Student: The target is SpiA, the sakacin P immunity protein from Lactobacillaceae: MKWYSGGSERSEQAIITIKALLTDLQDASKGPALQTVLTTYQAELESKKASVPLILSRLNLAIANALQEDGLTLSAAQSEQVKAITALSNIRYGY

The starting binder is this nanobody, numbered sequentially along its chain: QVQLVESGGGLVQAGGSLRLSCAASGIISRIAAMAWYRQDPGKQRALVARIFVFGLIFYDDSVKGRFTISRDNAKNTVHLQMNSLKPEDTAVYYCNADLYYSTDNYWGQGTQVTVSS

Predicted structure:
Amino acid sequence: MKWYSGGSERSEQAIITIKALLTDLQDASKGPALQTVLTTYQAELESKKASVPLILSRLNLAIANALQEDGLTLSAAQSEQVKAITALSNIRYGY
Amino acid sequence: QVQLVESGGGLVQAGGSLRLSCAASGIISRIAAMAWYRQDPGKQRALVARIFVFGLIFYDDSVKGRFTISRDNAKNTVHLQMNSLKPEDTAVYYCNADLYYSTDNYWGQGTQVTVSS
Repeated sequence: MKWYSGGSERSEQAIITIKALLTDLQDASKGPALQTVLTTYQAELESKKASVPLILSRLNLAIANALQEDGLTLSAAQSEQVKAITALSNIRYGY
Repeated sequence: QVQLVESGGGLVQAGGSLRLSCAASGIISRIAAMAWYRQDPGKQRALVARIFVFGLIFYDDSVKGRFTISRDNAKNTVHLQMNSLKPEDTAVYYCNADLYYSTDNYWGQGTQVTVSS
């Protein structure tokens, strides 16, 4: 399995993982605060106006706050997708 | 515009296996992820497995070790190999596709899986 190798690839993978989570939440009509966070950060990533690692770091905090606000328990698959987004903000290769 | 066609559903005894297939057609070059969902009567659809074109795969805990999602790049087809089936796996299974650079996602019409005890 090929890992993330650059900022552009990291941004694209984050955007698509966010969209997959939004598909789940919208289909289930759940998580209004989380949906707002994901939509907002998807747009910020697509705009390419700020550093991807900074956007993802802020997104991770915003997700945690939104889950608490919504009182939402994610499925295992949803939780793993959130963890994948979190990992994109913290990825380190052997530098 | 993407069309998804599921196949491979049916009736099977507990402990048996089925292989679901989802063929994508239309403007398929922008597909970024494909997934299988299940729906029980009167309930919302739930994610079973998702595969991203960049290689990441996710499973619901209830199917880990029993189900395998895979992608045939040459045919733009996604498969769900369902082993060690249980009566609890009985549901309508839907294929879904998410696209790059679009708000659209697409669903198939569903295929019934029935596991008899």

Tutor: Every structure and every effect on binding here comes from computation, not from experiment.

Student: The binder's Phe54, in CDR2, rests against target Gln13. Imagine a variant that differs only by Phe54 to Asn. How would its predicted affinity compare?

Tutor: It is far lower, so the starting design remains the current lead. The variant has no reliable bound arrangement. A small polar amide is probably a poor substitute for the ring's broad nonpolar surface.

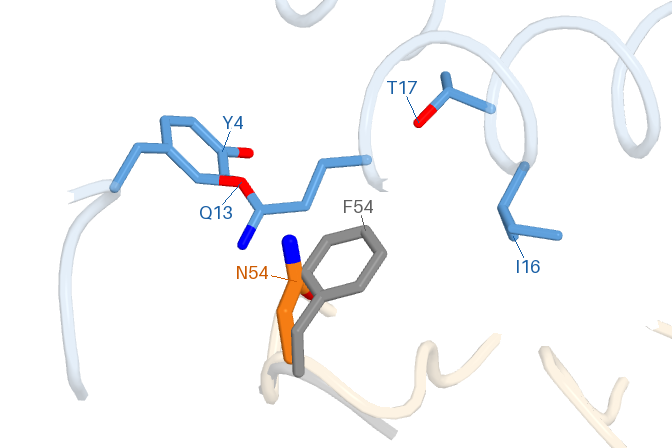
Phe54 to Asn, overlaid on the earlier pose, with the old side chain gray, the new one orange, and target Tyr4, Gln13, Ile16 and Thr17 blue. Each close-up shows one of several predicted models, with close polar atoms joined by dashes; a bond that most other predictions lack is treated as absent in the text.

Student: In CDR3, Asp98 hydrogen-bonds to target Thr23. Should I expect Asp98 to Leu to boost binding?

Tutor: Yes, a large boost is predicted, and this becomes the current lead. Leu98 lies against target Lys19 and Ala20, whose hydrocarbon portions plausibly suit leucine better than a carboxylate, which is costly to strip of water. CDR1 also engages: binder Ser29 and Ile31 form backbone-to-backbone hydrogen bonds with target Tyr4, and Ile31 meets target Trp3. The gain comes despite losing binder Arg50's salt bridge to target Asp24 and binder Tyr101's hydrogen bond to target Glu12.

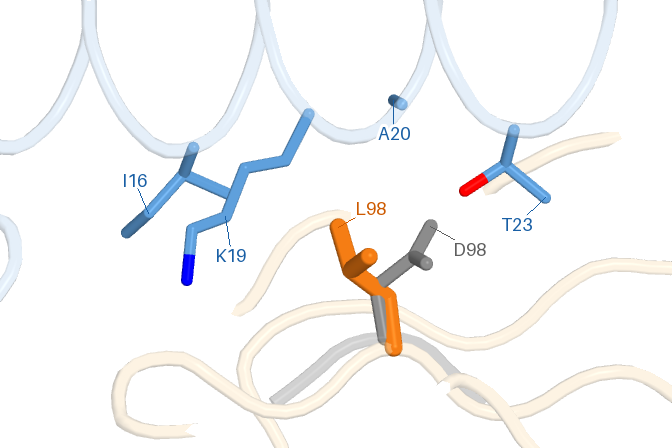
Asp98 to Leu, with target Ile16, Lys19, Ala20 and Thr23.

Student: Arg50 in CDR2 contacts target Ala20 and hydrogen-bonds to target Gln81. Is Arg50 to Gly deleterious to modelled binding?

Tutor: Yes, severely, and the current lead stays. No convincing complex emerges. Glycine removes the whole side chain, so arginine's reach and hydrogen bonding seem to matter even without its salt bridge.

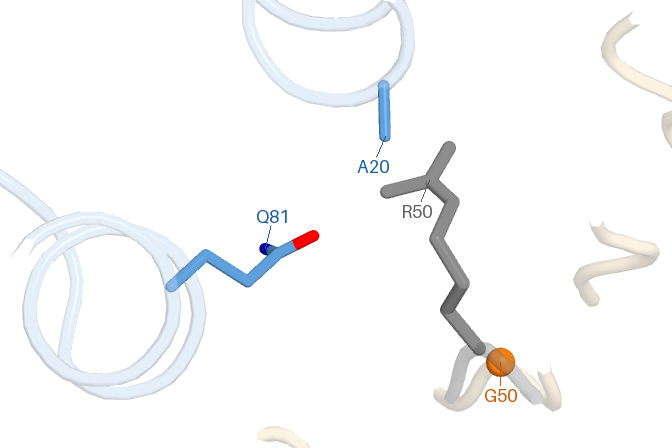
Arg50 to Gly, overlaid on the earlier pose, with target Ala20 and Gln81.

Student: Binder Phe54 now touches target Gln13 and Ile16, while Asn105 in CDR3 touches and hydrogen-bonds to target Thr23. How would you classify Phe54 to Ser with Asn105 to Tyr: enhancing, neutral or detrimental?

Tutor: Detrimental to predicted affinity, so neither is kept. Ser54 has no lasting target contact, and Tyr105 leans on target Thr23 without the hydrogen bond. Losing the phenyl ring is a plausible cause, given the earlier asparagine result, but the two changes cannot be separated here.

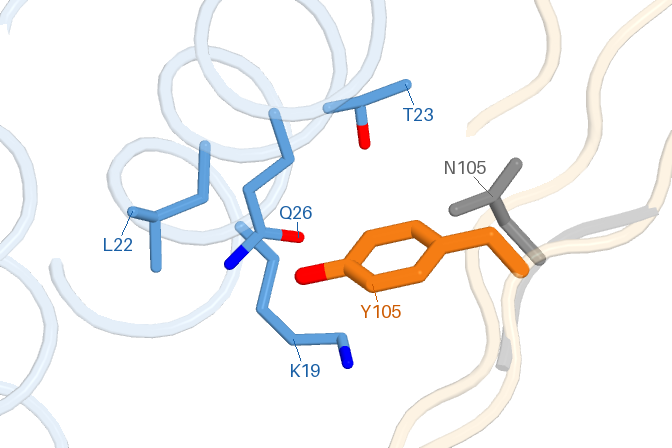
Asn105 to Tyr, with target Lys19, Leu22, Thr23 and Gln26.

Student: In CDR2, Val53 sits against target Trp3, and Arg50 reaches target Ala20 and Gln81. Does computed binding rise after Arg50 to Gly together with Val53 to Leu?

Tutor: No, it falls steeply, and the pair is dropped. The binder docks differently, with neither new residue holding on to the target. Removing Arg50 is already damaging alone, so this says little about Leu53 except that it offers no rescue.

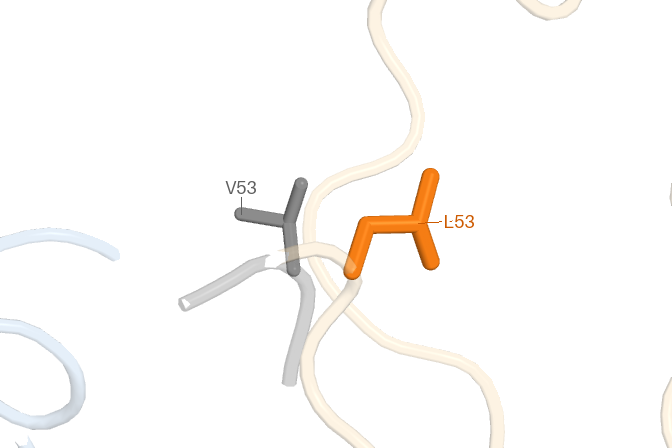
Val53 to Leu, with the old binder overlaid on the new pose and no target residue near enough to draw.

Student: Back to binder Phe54, against target Gln13 and Ile16. Is Phe54 to Tyr a neutral change?

Tutor: No, it is predicted to weaken binding, so phenylalanine stays. Tyr54 keeps the contact with target Gln13 and adds a hydrogen bond to target Thr17, but loses target Ile16. The hydroxyl may draw the ring away from nonpolar packing that is worth more than the new bond.

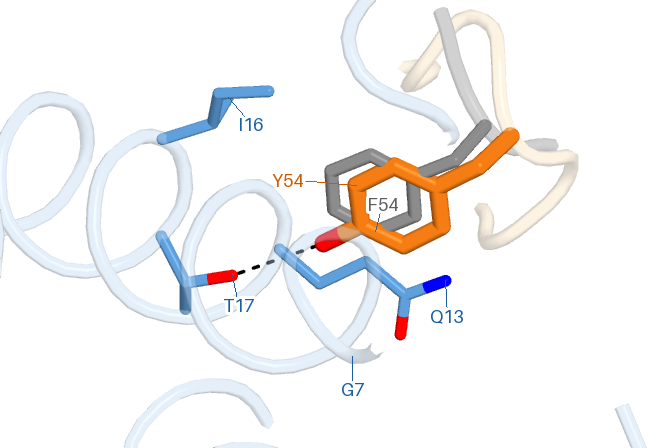
Phe54 to Tyr, with target Gly7, Gln13, Ile16 and Thr17.

Student: Tyr100 in CDR3 nestles among target Tyr4, Glu12, Ile15 and Ile16, and its backbone hydrogen-bonds to target Lys19. How would a variant differing only by Tyr100 to His compare with the current lead?

Tutor: Its expected affinity is lower, and it is set aside. His100 makes no persistent target contact, and binder Ser29 and Ile31 lose their hold on the target's Trp3 and Tyr4 segment. The larger tyrosine ring may support that segment where CDR1 can pair with it.

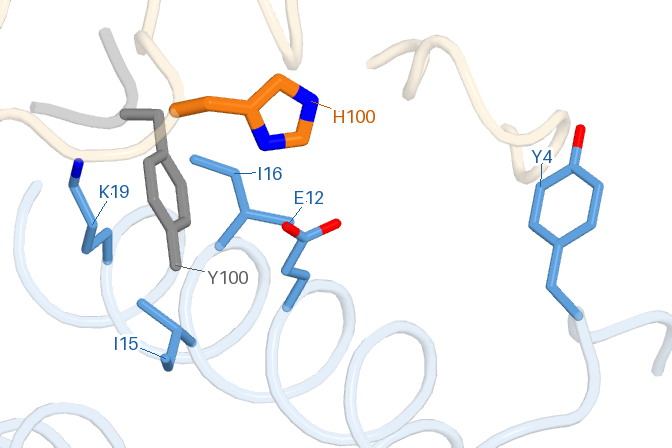
Tyr100 to His, with target Tyr4, Glu12, Ile15, Ile16 and Lys19.

Student: Binder Asn105 still touches and hydrogen-bonds to target Thr23. Should I expect Asn105 to Arg to boost binding?

Tutor: No, expect about the same, so Asn105 stays. Arg105 lies along target Thr23 and hydrogen-bonds to target Gln26 instead, while binder Ile28 picks up target Met1. Exchanging one hydrogen bond for another seems to be an even trade.

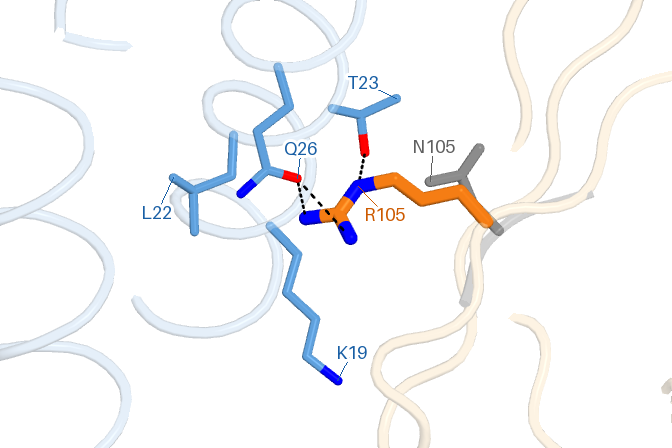
Asn105 to Arg, with target Lys19, Leu22, Thr23 and Gln26.

Student: Leu56 in CDR2 only grazes target Ala84, and Thr103 in CDR3 has no consistent partner on the target. Is Leu56 to Ala with Thr103 to Asn deleterious?

Tutor: No, the pair improves predicted binding, and both enter the current lead. Ala56 makes no steady contact, Asn103 hydrogen-bonds to target Lys19 and Gln42, and binder Arg50 regains its salt bridge with target Asp24. An amide that can both donate and accept hydrogen bonds plausibly suits that lysine and glutamine, though neither change can take the credit alone.

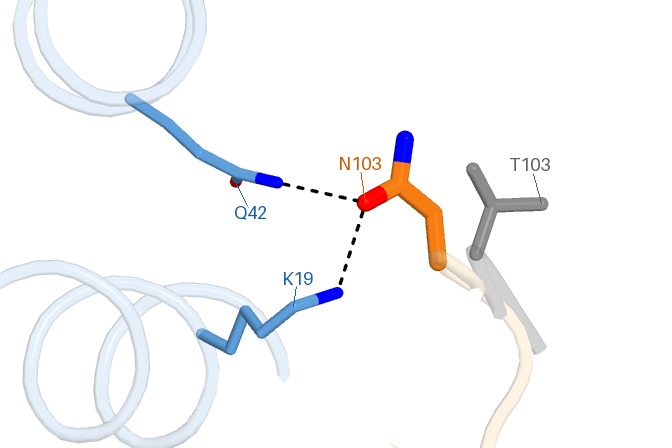
Thr103 to Asn, with target Lys19 and Gln42.

Student: Met34 in CDR1 touches target Trp3, and binder Arg50 now engages target Ala20, Asp24 and Gln81. Is Met34 to Tyr with Arg50 to Gln enhancing, neutral or detrimental?

Tutor: Strongly detrimental in the prediction, so the current lead stands. The variant finds no dependable docking position. Glutamine lacks arginine's charge and length, and tyrosine might crowd target Trp3. Either or both could be responsible.

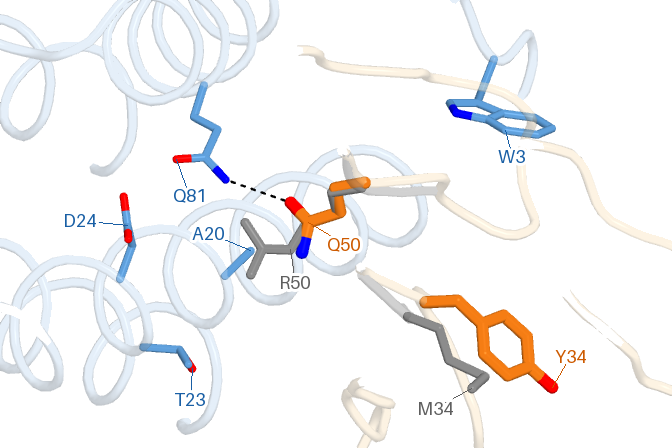
Arg50 to Gln and Met34 to Tyr, with target Trp3, Ala20, Thr23, Asp24 and Gln81.

Student: Phe52 in CDR2 covers target Ile16, Thr17 and Ala20. Does modelled binding rise after Phe52 to Leu?

Tutor: Yes, it rises, making this the current lead. Leu52 keeps target Ile16 and Thr17. Binder Leu47 gains contact with target Ala77, and binder Arg50 hydrogen-bonds to the backbone of target Ala20. Meanwhile, target Asp24 loses its hydrogen bond to binder Tyr37 and its salt bridge to Arg50, and binder Tyr100 leaves target Glu12. A smaller side chain that is still hydrophobic may let the binder settle better against the helix.

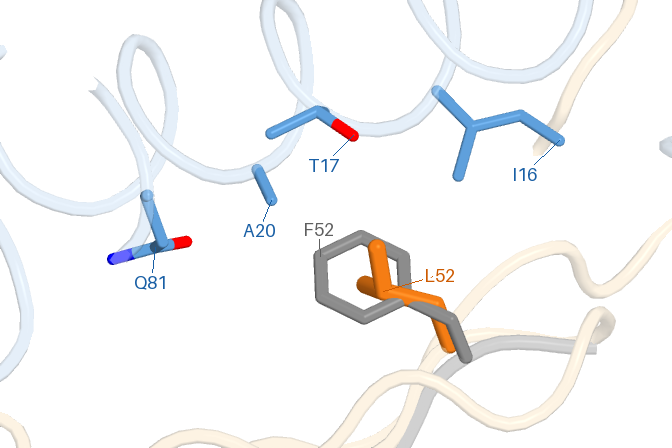
Phe52 to Leu, with target Ile16, Thr17, Ala20 and Gln81.

Student: Binder Arg50 now bonds to target Ala20 and Gln81, and binder Phe54 touches target Gly7, Gln13 and Ile16. Is Arg50 to Glu with Phe54 to Met neutral?

Tutor: No, predicted binding is much weaker, and neither is kept. There is no trustworthy bound structure to inspect. Glutamate could be repelled by target Asp24, and methionine gives up the flat ring, but their shares of the loss are unknown.

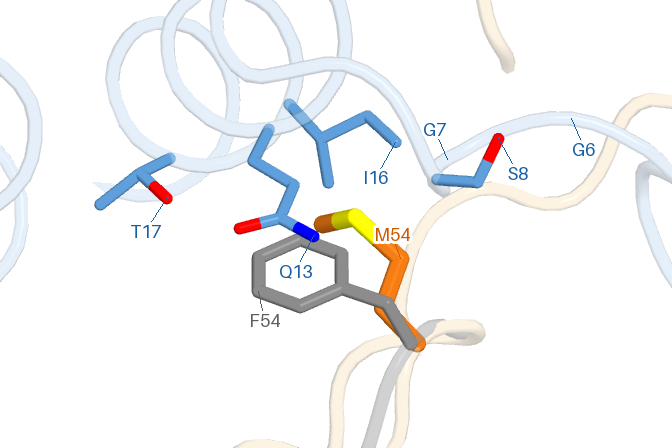
Phe54 to Met, overlaid on the earlier pose, with target residues including Gly7, Gln13, Ile16 and Thr17.

Student: Tyr59 in CDR2 brushes target Ala76 and Ala77, and binder Leu98 rests on target Lys19 and Ala20. How would a variant with Tyr59 to Phe and Leu98 to Met compare?

Tutor: Its computed affinity is comparable, so the current lead is unchanged. Phe59 skims target Ala77, while Met98 keeps leucine's partners and adds target Ile16. Binder Asn105 also regains its packing and hydrogen bond with target Thr23. Position 98 appears to accept either nonpolar chain, and the extra contacts bring no clear benefit.

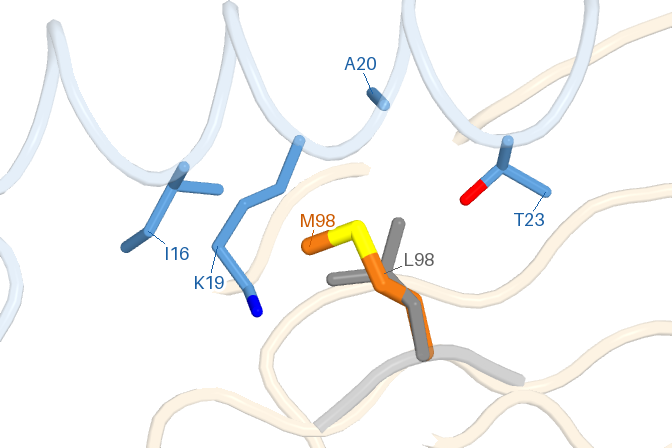
Leu98 to Met, with target Ile16, Lys19, Ala20 and Thr23.

Student: Tyr101 in CDR3 leans against target Tyr4. Should I expect a boost from Tyr101 to Gly?

Tutor: No, expect a large decline, so tyrosine stays. Gly101 only just reaches target Lys19, and binder Asn103 loses its hydrogen bond to that lysine, although binder Tyr100 regains target Glu12. The cause might be the missing side chain or the extra freedom glycine gives the loop.

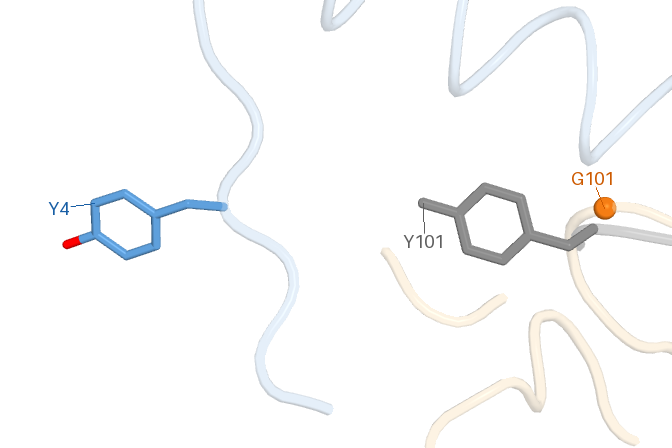
Tyr101 to Gly, with target Tyr4.

Student: Take the same binder Tyr101, against target Tyr4. Is Tyr101 to Asp deleterious?

Tutor: No, it is predicted to be neutral, and the current lead is retained. Asp101 has no stable target contact. Elsewhere, binder Ser29 pairs backbones with target Lys2, binder Arg45 packs against target Asp27, and binder Tyr100 meets target Glu12. Since the ring is dispensable here, glycine's penalty more likely reflects loop flexibility, though these added contacts may also compensate.

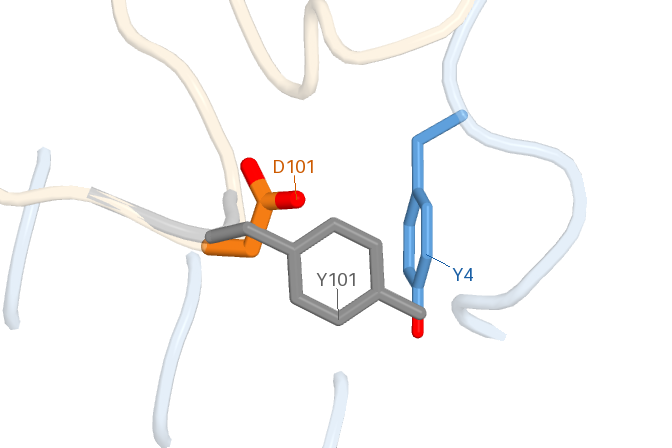
Tyr101 to Asp, with target Tyr4.

Student: In CDR1, Ser29 and Ile31 both pair backbones with target Tyr4, and Ile31 touches target Trp3. How would you classify Ser29 to Phe with Ile31 to Leu?

Tutor: Highly detrimental to predicted affinity, so both are dropped. The binder shifts, and neither new residue keeps hold of the target. Binder Met34 loses target Trp3, and binder Ala33 replaces Ala32 against target Ile16. Binder Tyr37 hydrogen-bonds to target Asp24, while binder Gln44 trades target Ala28 for a hydrogen bond to the backbone of target Asp27. Added bulk or altered branching probably disturbs the loop shape needed for backbone pairing, but neither change is isolated.

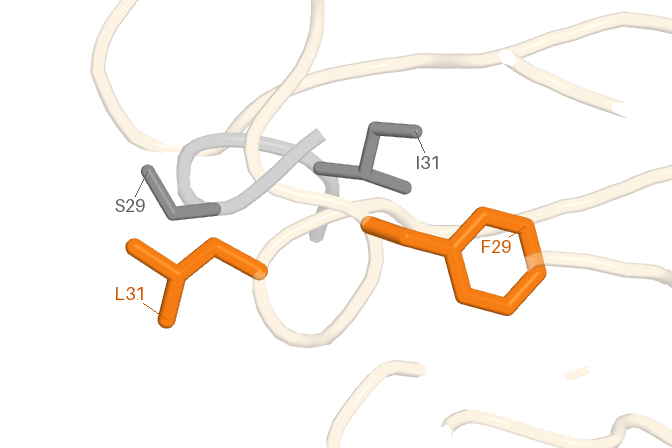
Ser29 to Phe and Ile31 to Leu, with the old binder overlaid on the new pose and no target residue near enough to draw.

Student: Which design comes out best overall?

Tutor: The one carrying Phe52 to Leu, Leu56 to Ala, Asp98 to Leu and Thr103 to Asn. Its interface is confidently modelled, and its predicted binding is far better than the starting design's. Its sequence is: QVQLVESGGGLVQAGGSLRLSCAASGIISRIAAMAWYRQDPGKQRALVARILVFGAIFYDDSVKGRFTISRDNAKNTVHLQMNSLKPEDTAVYYCNALLYYSNDNYWGQGTQVTVSS

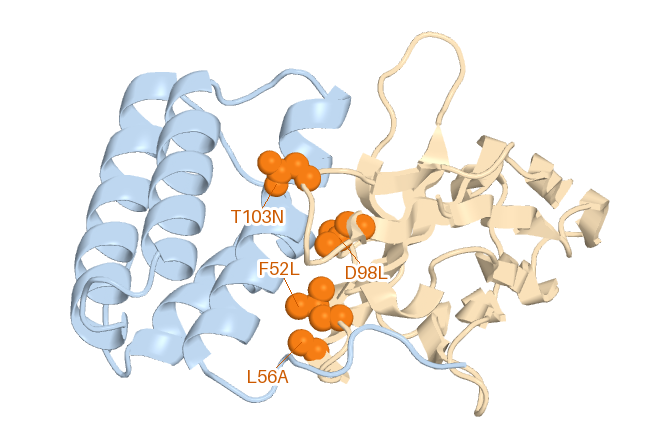
The final complex, with the target pale blue, the binder pale orange and the side chains that differ from the start as orange spheres.

Student: What does this target want from a binder?

Tutor: The predictions favor nonpolar side chains along the target helix from Gln13 to Ala20. On the binder, that means leucine over phenylalanine at 52, phenylalanine at 54, and leucine or perhaps methionine at 98. They also favor Tyr100, which spans that helix and target Tyr4, and a CDR1 that keeps Ser29, Ile31 and Met34 against the target's Trp3 and Tyr4 segment.

Among polar contacts, they favor binder Arg50 reaching target Ala20 and Gln81. Binder Asn103, which bonds to target Lys19 and Gln42, is favored in combination with Ala56. There is some latitude at binder positions 105, which accepts arginine, and 101, which accepts aspartate.

They argue against removing the binder's Arg50, putting a polar group at 54, or using aspartate at 98, histidine at 100 or glycine at 101. They also disfavor changes that undo CDR1's backbone pairing with the target, even when new hydrogen bonds appear elsewhere.